The binder covered a patch of loops, helices and strands on the surface of protein-L-isoaspartate O-methyltransferase from Sphingomonadales. It was a 118-residue nanobody, numbered here sequentially rather than by an antibody scheme. All structures and binding effects described were computed, not measured.

Target sequence: MIDTATRPIDYAAARRAMIDSQLRTSGVNSTAVLARMLSVPREDHVPASARGHCYMDRAIALDNGGTLAQPVSHGKMLSEARPNLEDSALIVENGSGYLAALVEPMVAKLDTVSAEDAATGKKRGSYSLILIDGAIEACPAALAKRLDENGRMVTGLIEDGVTRLAIGKRQGKDMAFLPVADVALPRLPAFDSPKGWSF

Starting binder: QVQLVESGGGLVQPGGSLRLSCVASGFTISDYAFNWFRQAPGKEREFVAGVSGRSGKTYYADSVKGRFTVSRDDAKNTVYLQMNSLKPEDTGVYYCKRKPYLDPDDLWGQGTQVTVSS

This is the structural model for those sequences.
């Protein structure tokens, strides 16, 4: 077997192949999204043991207990979110910082928060764009309150065991989600629906 | 020949005020968002304040809210940071940054020193 730790890894070539073989072929064609994903060194956002395969179309477990989603999942998320220089954005992190690195140049202001702090109301502020780096069963009111009245949220949404990419808008104090595509996004347990409800 | 040049830094006593300027040349600022960062000795650069593009919305780090005001004057191609009620903790080099969006390179000024000391 070849020991990949003894060969230089051509990250630039792997990154271009990610663009051409995964993103474009999966319908991710936004010029801005592709430019960001070509520019950000994904290998800096994974454990050393994962650097040899971090550009493959799969999720990567992180040393901190988080997960880095598949490249195509982020490509689809950003294509729907369309971050811009009018946005104040909040990212609910899954531990890699990769989505934040993609988005930071595209928006006027970027904040990040852990999933636990987002779910329990420990993050304050008001945002035109919220990106959740994972999949959720429900959006708690504490997080919904961080979204501007005319803002949008983009997240994985789990309904009946199926994860789809969804765009959320405020409806009063609640969120209304429109699923738009199938997506592979890691579940964020902090946003699980309470078990044991009966009707 | 696109550049940002900061000025207006200096030595000031606690409770004093300074106004920083960030003059852009080689491009028109009207479509861009801008951030102010600062770097204290031995620390990483930290966000201070920002202004969005067309809408002119402003954003502030918690440590400076109520004391600092960011503004822009598109006719003078200049972004400002008004700093009031200065504290020793505000000491550092202040940088103006254009948000790059689709441009391939970050654009930073060279920085201006602010020192708050009795």
């Amino acid at each position: 077997m070849i020991d990949t730790a003894t060969r230089p890894i051509d990250y630039a070539a792997a990154r271009r192949a990610m663009i051409d073989s995964q993103l474009r072929t999966s319908g991710v064609n936004s010029t801005a999204v592709l430019a960001r994903m070509l520019s950000v060194p994904r290998e800096d956002h994974v454990p050393a043991s994962a650097r040899g395969h971090c550009y493959m179309d799969r999720a990567i477990a992180l040393d901190n207990g988080g997960t880095l989603a598949q490249p195509v999942s982020h490509g689809k998320m950003l294509s729907e979110a369309r971050p811009n220089l009018e946005d104040s954005a909040l990212i609910v992190e899954n531990g890699s910082g990769y989505l934040a690195a993609l988005v930071e140049p595209m928006v006027a202001k970027l904040d990040t928060v852990s999933a636990e702090d987002a779910a329990t109301g420990k993050k304050r502020g008001s945002y035109s764009l919220i990106l959740i780096d994972g999949a959720i069963e429900a959006c708690p009111a504490a997080l919904a309150k961080r979204l501007d009245e005319n803002g949008r949220m983009v997240t994985g949404l789990i309904e009946d065991g199926v994860t789809r990419l969804a765009i959320g808008k405020r409806q009063g104090k609640d969120m209304a989600f429109l699923p738009v595509a199938d997506v592979a996004l890691p579940r964020l347990p902090a946003f699980d629906s309470p078990k044991g409800w009966s009707f | 020949q696109v550049q940002l040049v900061e000025s207006g830094g200096g030595l000031v006593q606690p409770g004093g005020s300074l106004r920083l300027s960030c003059v852009a040349s080689g491009f028109t600022i009207s479509d861009y968002a801008f951030n102010w960062f600062r770097q204290a000795p031995g620390k990483e650069r930290e966000f201070v304040a920002g202004v969005s593009g067309r809408s002119g919305k402003t954003y502030y780090a918690d440590s400076v809210k109520g004391r600092f005001t960011v503004s822009r004057d598109d006719a003078k191609n200049t972004v400002y940071l008004q700093m009031n009620s200065l504290k020793p903790e505000d000491t550092g080099v202040y940088y103006c940054k254009r948000k790059p969006y689709l441009d391939p390179d970050d654009l930073w000024g060279q920085g201006t020193q602010v020192t708050v000391s009795s």

In the starting model, the binder's CDR2 gathered around target loop residue E86, while CDR3 lay against the helical target residues E104, P105 and M106. From CDR1, N35 hydrogen-bonded to the backbone of target A108, and framework residue F47 rested on target K109. Each step mutated the best design so far, called the incumbent, and was judged against it.

Step 1 combined Y32->W in CDR1 with G53->T in CDR2. Y32 had no consistent target contact, and G53 only grazed target L85 and E86. The predicted binding call was greatly weakened relative to the incumbent. The variant could not be placed on the target with confidence. Threonine may have crowded the target loop, but the two mutations were not separated.

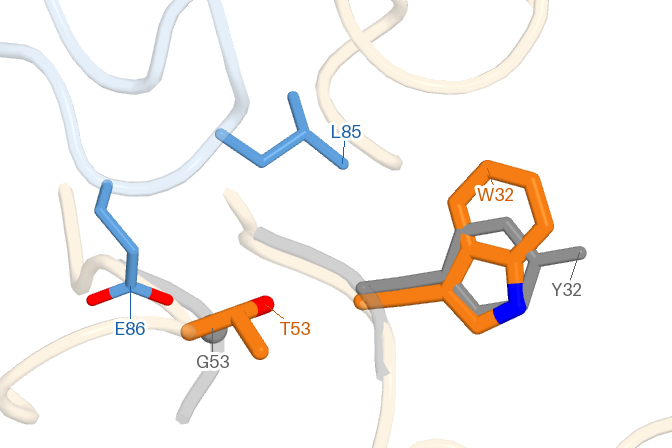
G53->T and Y32->W overlaid on the earlier pose near target L85 and E86, with old side chains gray, new ones orange and target residues blue. Throughout, dashed lines are the polar contacts of just the one model drawn; the text goes by what most predictions agree on, which may be fewer bonds.

Step 2 paired S52->G in CDR2 with K97->P in CDR3. S52 had rested against target E86, and K97 had formed a salt bridge with target E104. The main finding was that the pair severely weakened the computed interaction. No reliable complex emerged. Proline removed a charge and restricted the backbone, while glycine removed a contacting side chain, and either could have been responsible.

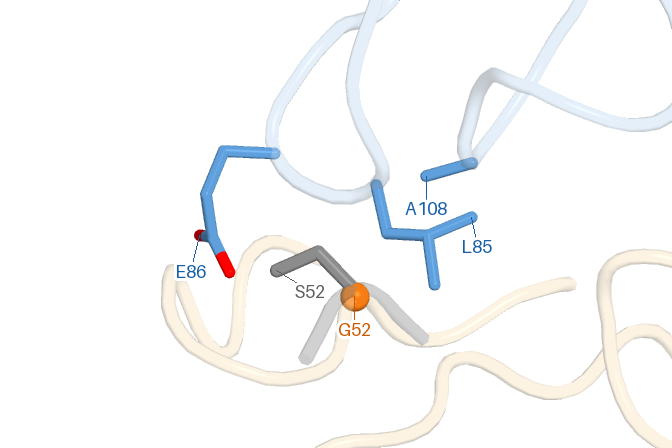
S52->G overlaid on the earlier pose, with target L85, E86 and A108.

Step 3 introduced S52->W, beside target E86, and Y101->L in CDR3. Y101 had lain against target L85 and M106 and shared a backbone hydrogen bond with target P105. Following these mutations, the complex showed heavily impaired predicted binding. Its geometry was uncertain, leaving both excess bulk at 52 and lost aromatic packing at 101 as possible causes.

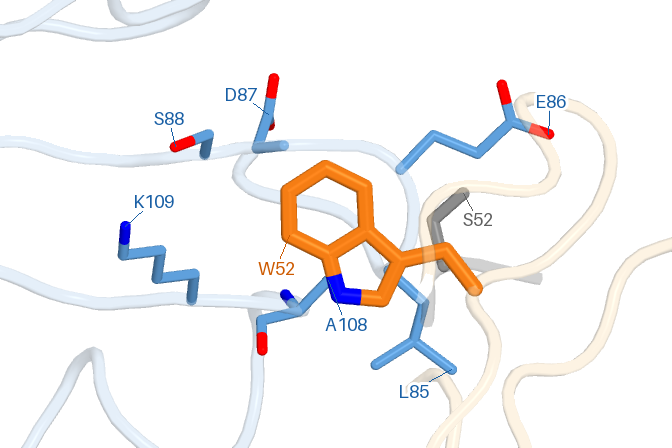
S52->W with target L85 to S88, A108 and K109.

Step 4 made S52->R alone, again replacing the serine that touched target E86. With this mutation engineered in, the nanobody was expected to be a far looser partner. It had no dependable placement, despite offering a positive charge near a glutamate. This suggested that fit mattered more at this position than complementary charge.

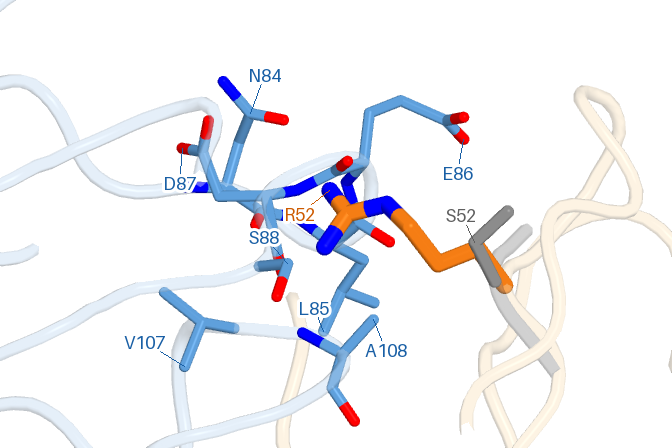
S52->R overlaid on the earlier pose, with target N84 to S88, V107 and A108.

Step 5 joined A33->M in CDR1 to S55->N in CDR2. A33 had sat against target L85 and A108, and S55 had hydrogen-bonded to target E86 through both backbone and side chain. The pair sharply weakened predicted binding, and no new contacts could be assigned. Methionine may have been too long for the space, or asparagine a poor substitute for the serine hydroxyl.

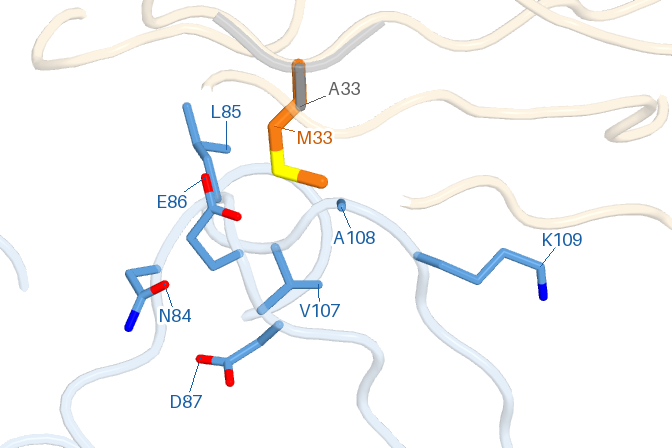
A33->M overlaid on the earlier pose, with target N84 to D87 and V107 to K109.

Step 6 combined K57->R in CDR2 with P100->R in CDR3. K57 had made no lasting contact, whereas P100 had leaned on target P105. Here the computed call was improved binding, and the double mutant became the incumbent.

R57 formed a salt bridge with target D148 and a hydrogen bond to the backbone of target S126, while R100 only brushed target L85 and P105. The backbone hydrogen bond to target P105 passed from binder Y101 to binder L102, and Y101 gained contact with target A32. Binder Y59 left target S88 and hydrogen-bonded to the backbone of target A108, and binder A33 lost its packing against target L85. Arginine's reach and multiple hydrogen-bond donors plausibly suited the polar loops facing position 57, although the CDR3 rearrangement could also have contributed. Neither mutation was tested alone.

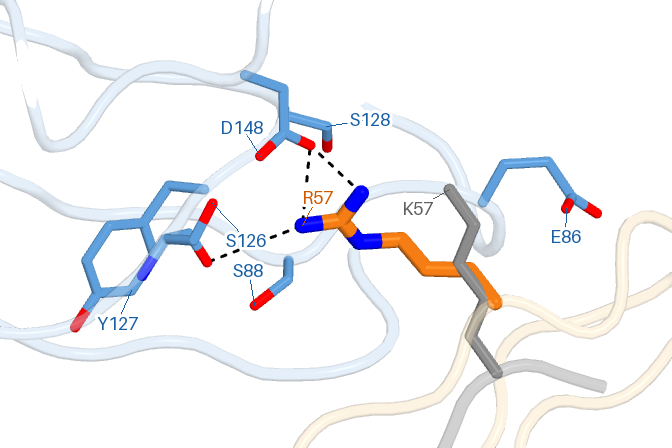
K57->R with target E86, S88, S126 to S128 and D148.

Step 7 made Y59->R in CDR2 and Y101->R. Y59 had lain against target A108 and K109, bonding to the A108 backbone. Y101 had contacted target A32, L85 and M106 and hydrogen-bonded to the backbone of target P83. The essential result was a much weaker modelled interaction. No credible arrangement was found, perhaps because two flat packing surfaces had given way to flexible, charged chains.

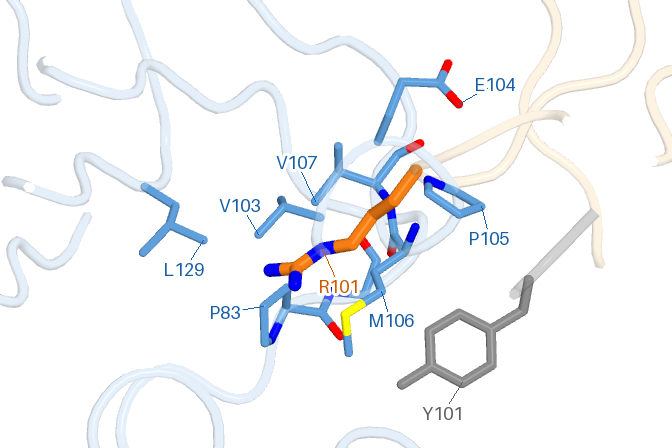
Y101->R overlaid on the earlier pose, with target P83, N84 and V103 to V107.

Step 8 coupled Y32->I with G56->N in CDR2. The original residues had only skimmed target L85 and E86, respectively. After these substitutions, the complex showed severely impaired predicted binding, with no settled geometry. Such light contacts did not explain the loss, though either residue might have helped to shape its own loop.

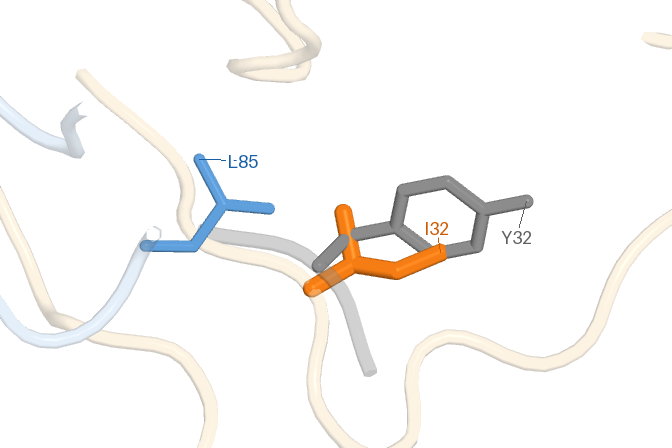
Y32->I overlaid on the earlier pose, with target L85.

Step 9 was Y59->F, which removed the hydroxyl from a residue that touched target A108 and K109 and hydrogen-bonded to the A108 backbone. Carrying this mutation, the binder was predicted to be a tighter partner, and F59 joined R57 and R100 in the incumbent. The ring stayed against target A108 and K109 and also met target S88, while the hydrogen bond disappeared. That bond may not have repaid the cost of stripping water from the hydroxyl, or the ring may have settled better without it.

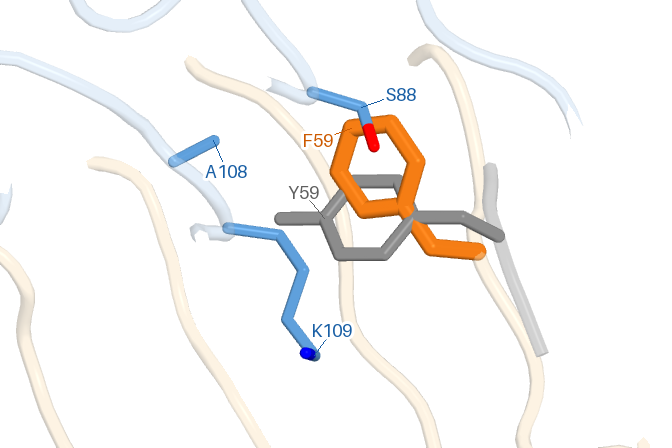
Y59->F with target S88, A108 and K109.

Step 10 introduced K99->R in CDR3. The lysine had formed a salt bridge with target E104 and hydrogen bonds to the backbones of target E104 and V107. The mutation greatly weakened computed binding and left no trustworthy model of the complex. Since charge was conserved, the site probably favored lysine's compact ammonium group over the broad, planar tip of arginine.

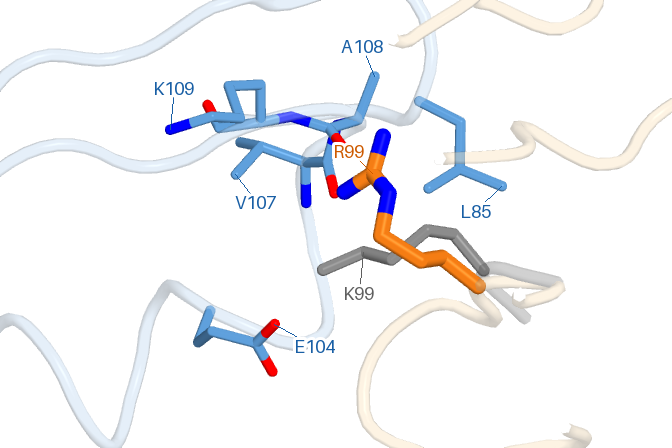
K99->R overlaid on the earlier pose, with target L85, E104 and V107 to K109.

Step 11 made two CDR2 mutations, S52->N and R54->Y. In this incumbent S52 both touched and hydrogen-bonded to target E86, and R54 bonded to the same glutamate through its backbone. Predicted binding was called far weaker than the incumbent's. The new contacts could not be resolved. Disruption of the hydrogen bonds around target E86 was a plausible cause, but could not be assigned to either mutation.

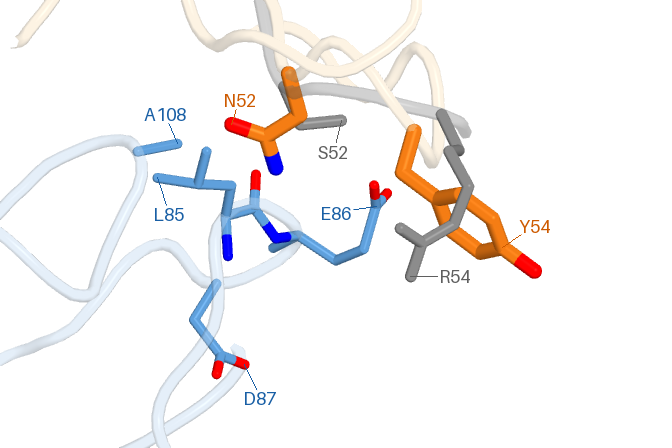
S52->N and R54->Y overlaid on the earlier pose, with target L85 to D87 and A108.

Step 12 paired R57->I with L102->I in CDR3. R57 had held its salt bridge to target D148 and hydrogen bonds to target S128 and the S126 backbone. Binder L102 had nestled against target A32, R36 and M106, with a backbone bond to target P105. The central observation was a steep drop in predicted affinity, with no convincing placement. Isoleucine could not supply arginine's polar contacts at 57, and its branching near the backbone may have fitted poorly at 102.

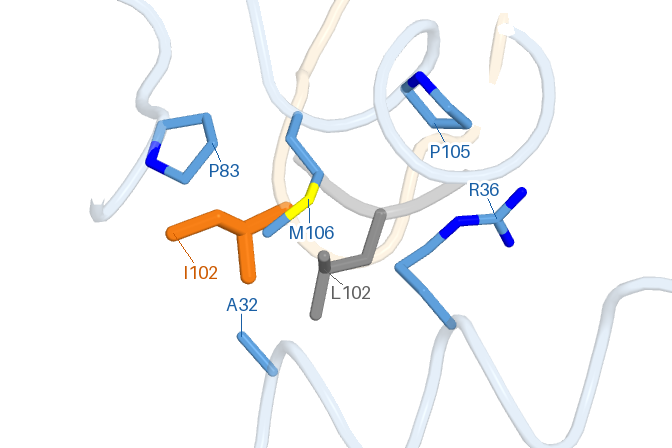
L102->I overlaid on the earlier pose, with target A32, R36, P83, P105 and M106.

Step 13 was P104->G, at a binder CDR3 proline that had rested on target P105. Following this mutation, the modelled complex showed greatly impaired binding. Glycine scarcely reached target P105, although binder Y101 gained contact with target N84. The proline ring had probably provided both a packing surface and stiffness in the loop.

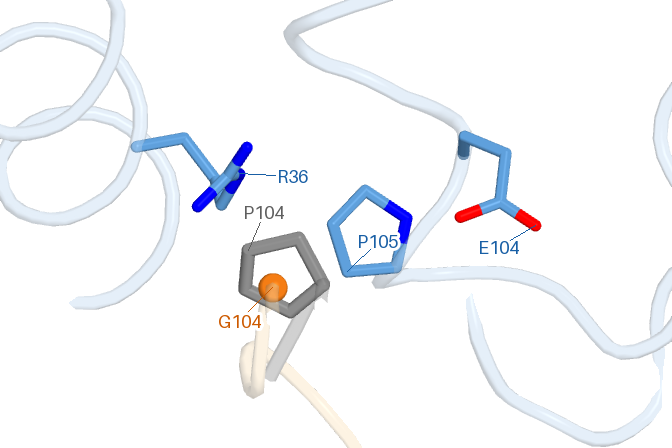
Binder P104->G with target R36, E104 and P105.

Step 14 made Y101->N alone, replacing the tyrosine that spanned target A32, L85 and M106 and bonded to the target P83 backbone. With asparagine built in, the binder was expected to be a much looser partner. N101 made only glancing contact with target L85, P105 and M106. Neighboring binder L102 lost its backbone bond to target P105 and its contact with target M106, suggesting that the tyrosine had also held its neighbor in place.

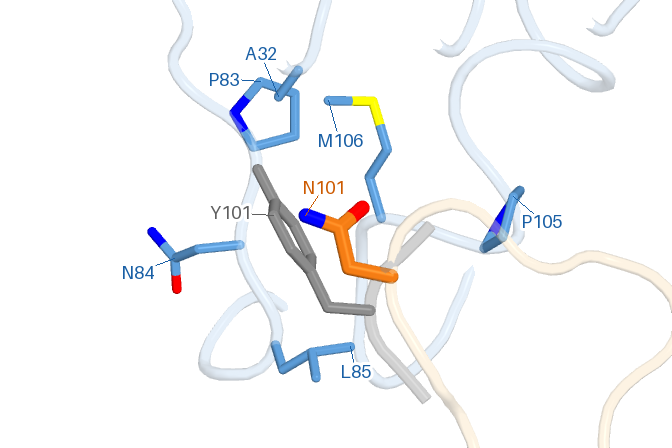
Y101->N with target A32, P83 to L85, P105 and M106.

Step 15, Y101->K, replaced the same ring and its bond to target P83 with a long, charged chain. This mutation strongly weakened predicted binding. K101 lightly touched target R36, P83, P105 and M106. Binder A33 regained target L85, but binder L102 lost its packing against target R36 and M106 and its bond to target P105. Length alone apparently could not replace an aromatic ring on this largely nonpolar surface.

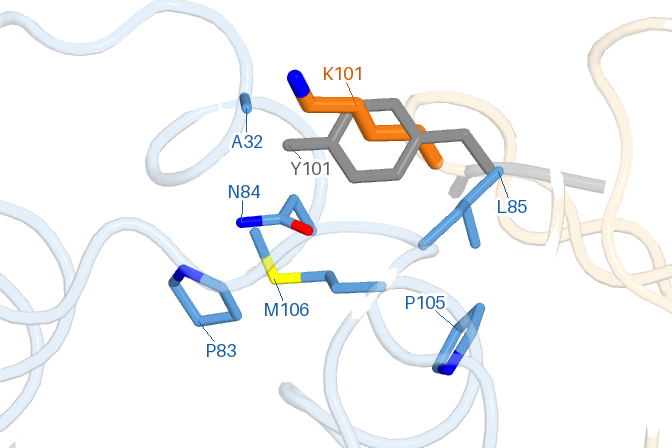
Y101->K with target A32, P83 to L85, P105 and M106.

Step 16 introduced S52->H at the serine that hydrogen-bonded to target E86. The computed call was weakened binding, though less severely than in the other steps involving this position. H52 lay against target E86 and A108 without the serine's hydrogen bond. Also lost were a backbone bond between binder G53 and target L85 and the salt bridge between binder K97 and target E104. The ring seemed to fit only by displacing other parts of the interface.

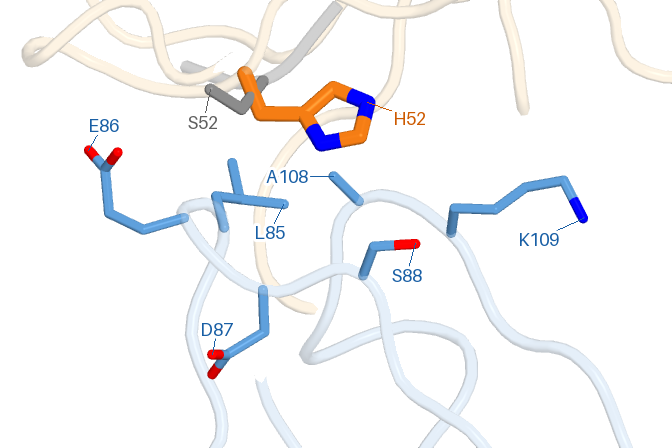
S52->H with target L85 to S88, A108 and K109.

Step 17 was L102->Y, at the binder leucine that contacted target A32, R36 and M106 and shared a backbone bond with target P105. The key point was that it greatly weakened the predicted interaction. No well-defined complex was obtained. Tyrosine may have been too large or too polar for the space that leucine occupied.

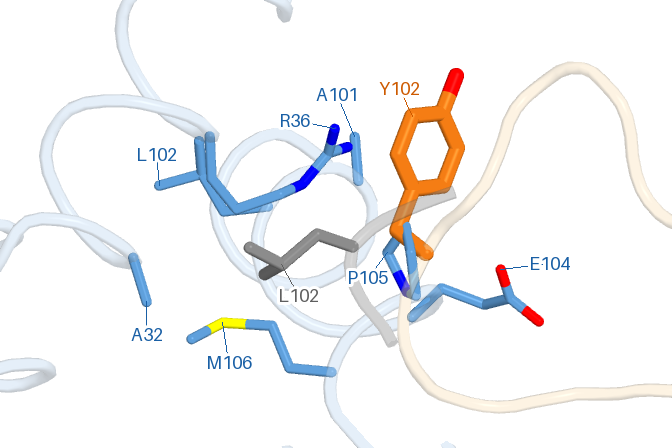
Binder L102->Y overlaid on the earlier pose, with target A32, R36 and E104 to M106.

The best design overall was the incumbent from step 9, carrying K57->R, Y59->F and P100->R. Its predicted binding was far better than that of the starting nanobody, and its interface was modelled with moderate confidence.

Final binder: QVQLVESGGGLVQPGGSLRLSCVASGFTISDYAFNWFRQAPGKEREFVAGVSGRSGRTFYADSVKGRFTVSRDDAKNTVYLQMNSLKPEDTGVYYCKRKRYLDPDDLWGQGTQVTVSS

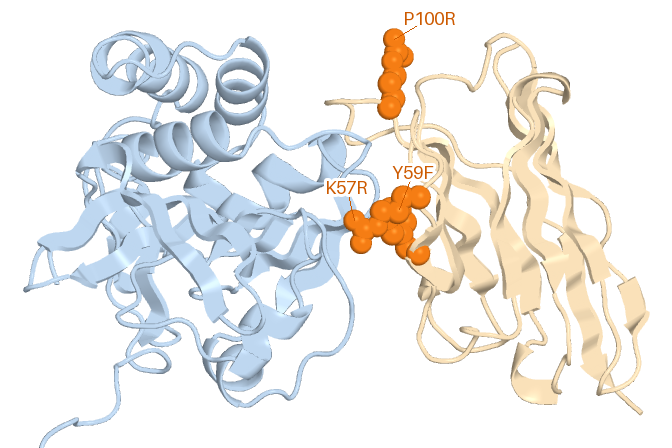
The whole final complex, with the target pale blue, the binder pale orange and side chains that differ from the start as orange spheres.

Taken together, the predictions favored a binder that surrounded target E86 with hydrogen bonds from S52, S55 and the CDR2 backbone, with a small polar residue at 52. They favored phenylalanine over tyrosine at 59, beside the contacts of binder A33, N35 and F47 with target A108 and K109. Arginine at 57 extended the interface to target S126, S128 and D148, although its benefit was seen only together with R100.

In CDR3, the preferred models set lysines at 97 and 99 against target E104. They covered the patch around target A32, L85, P105 and M106 with tyrosine at 101, leucine at 102 and proline at 104. The clearest things to avoid, each predicted from single mutations, were bulky residues at 52, arginine at 99, nonaromatic polar or charged residues at 101, tyrosine at 102 and glycine at 104.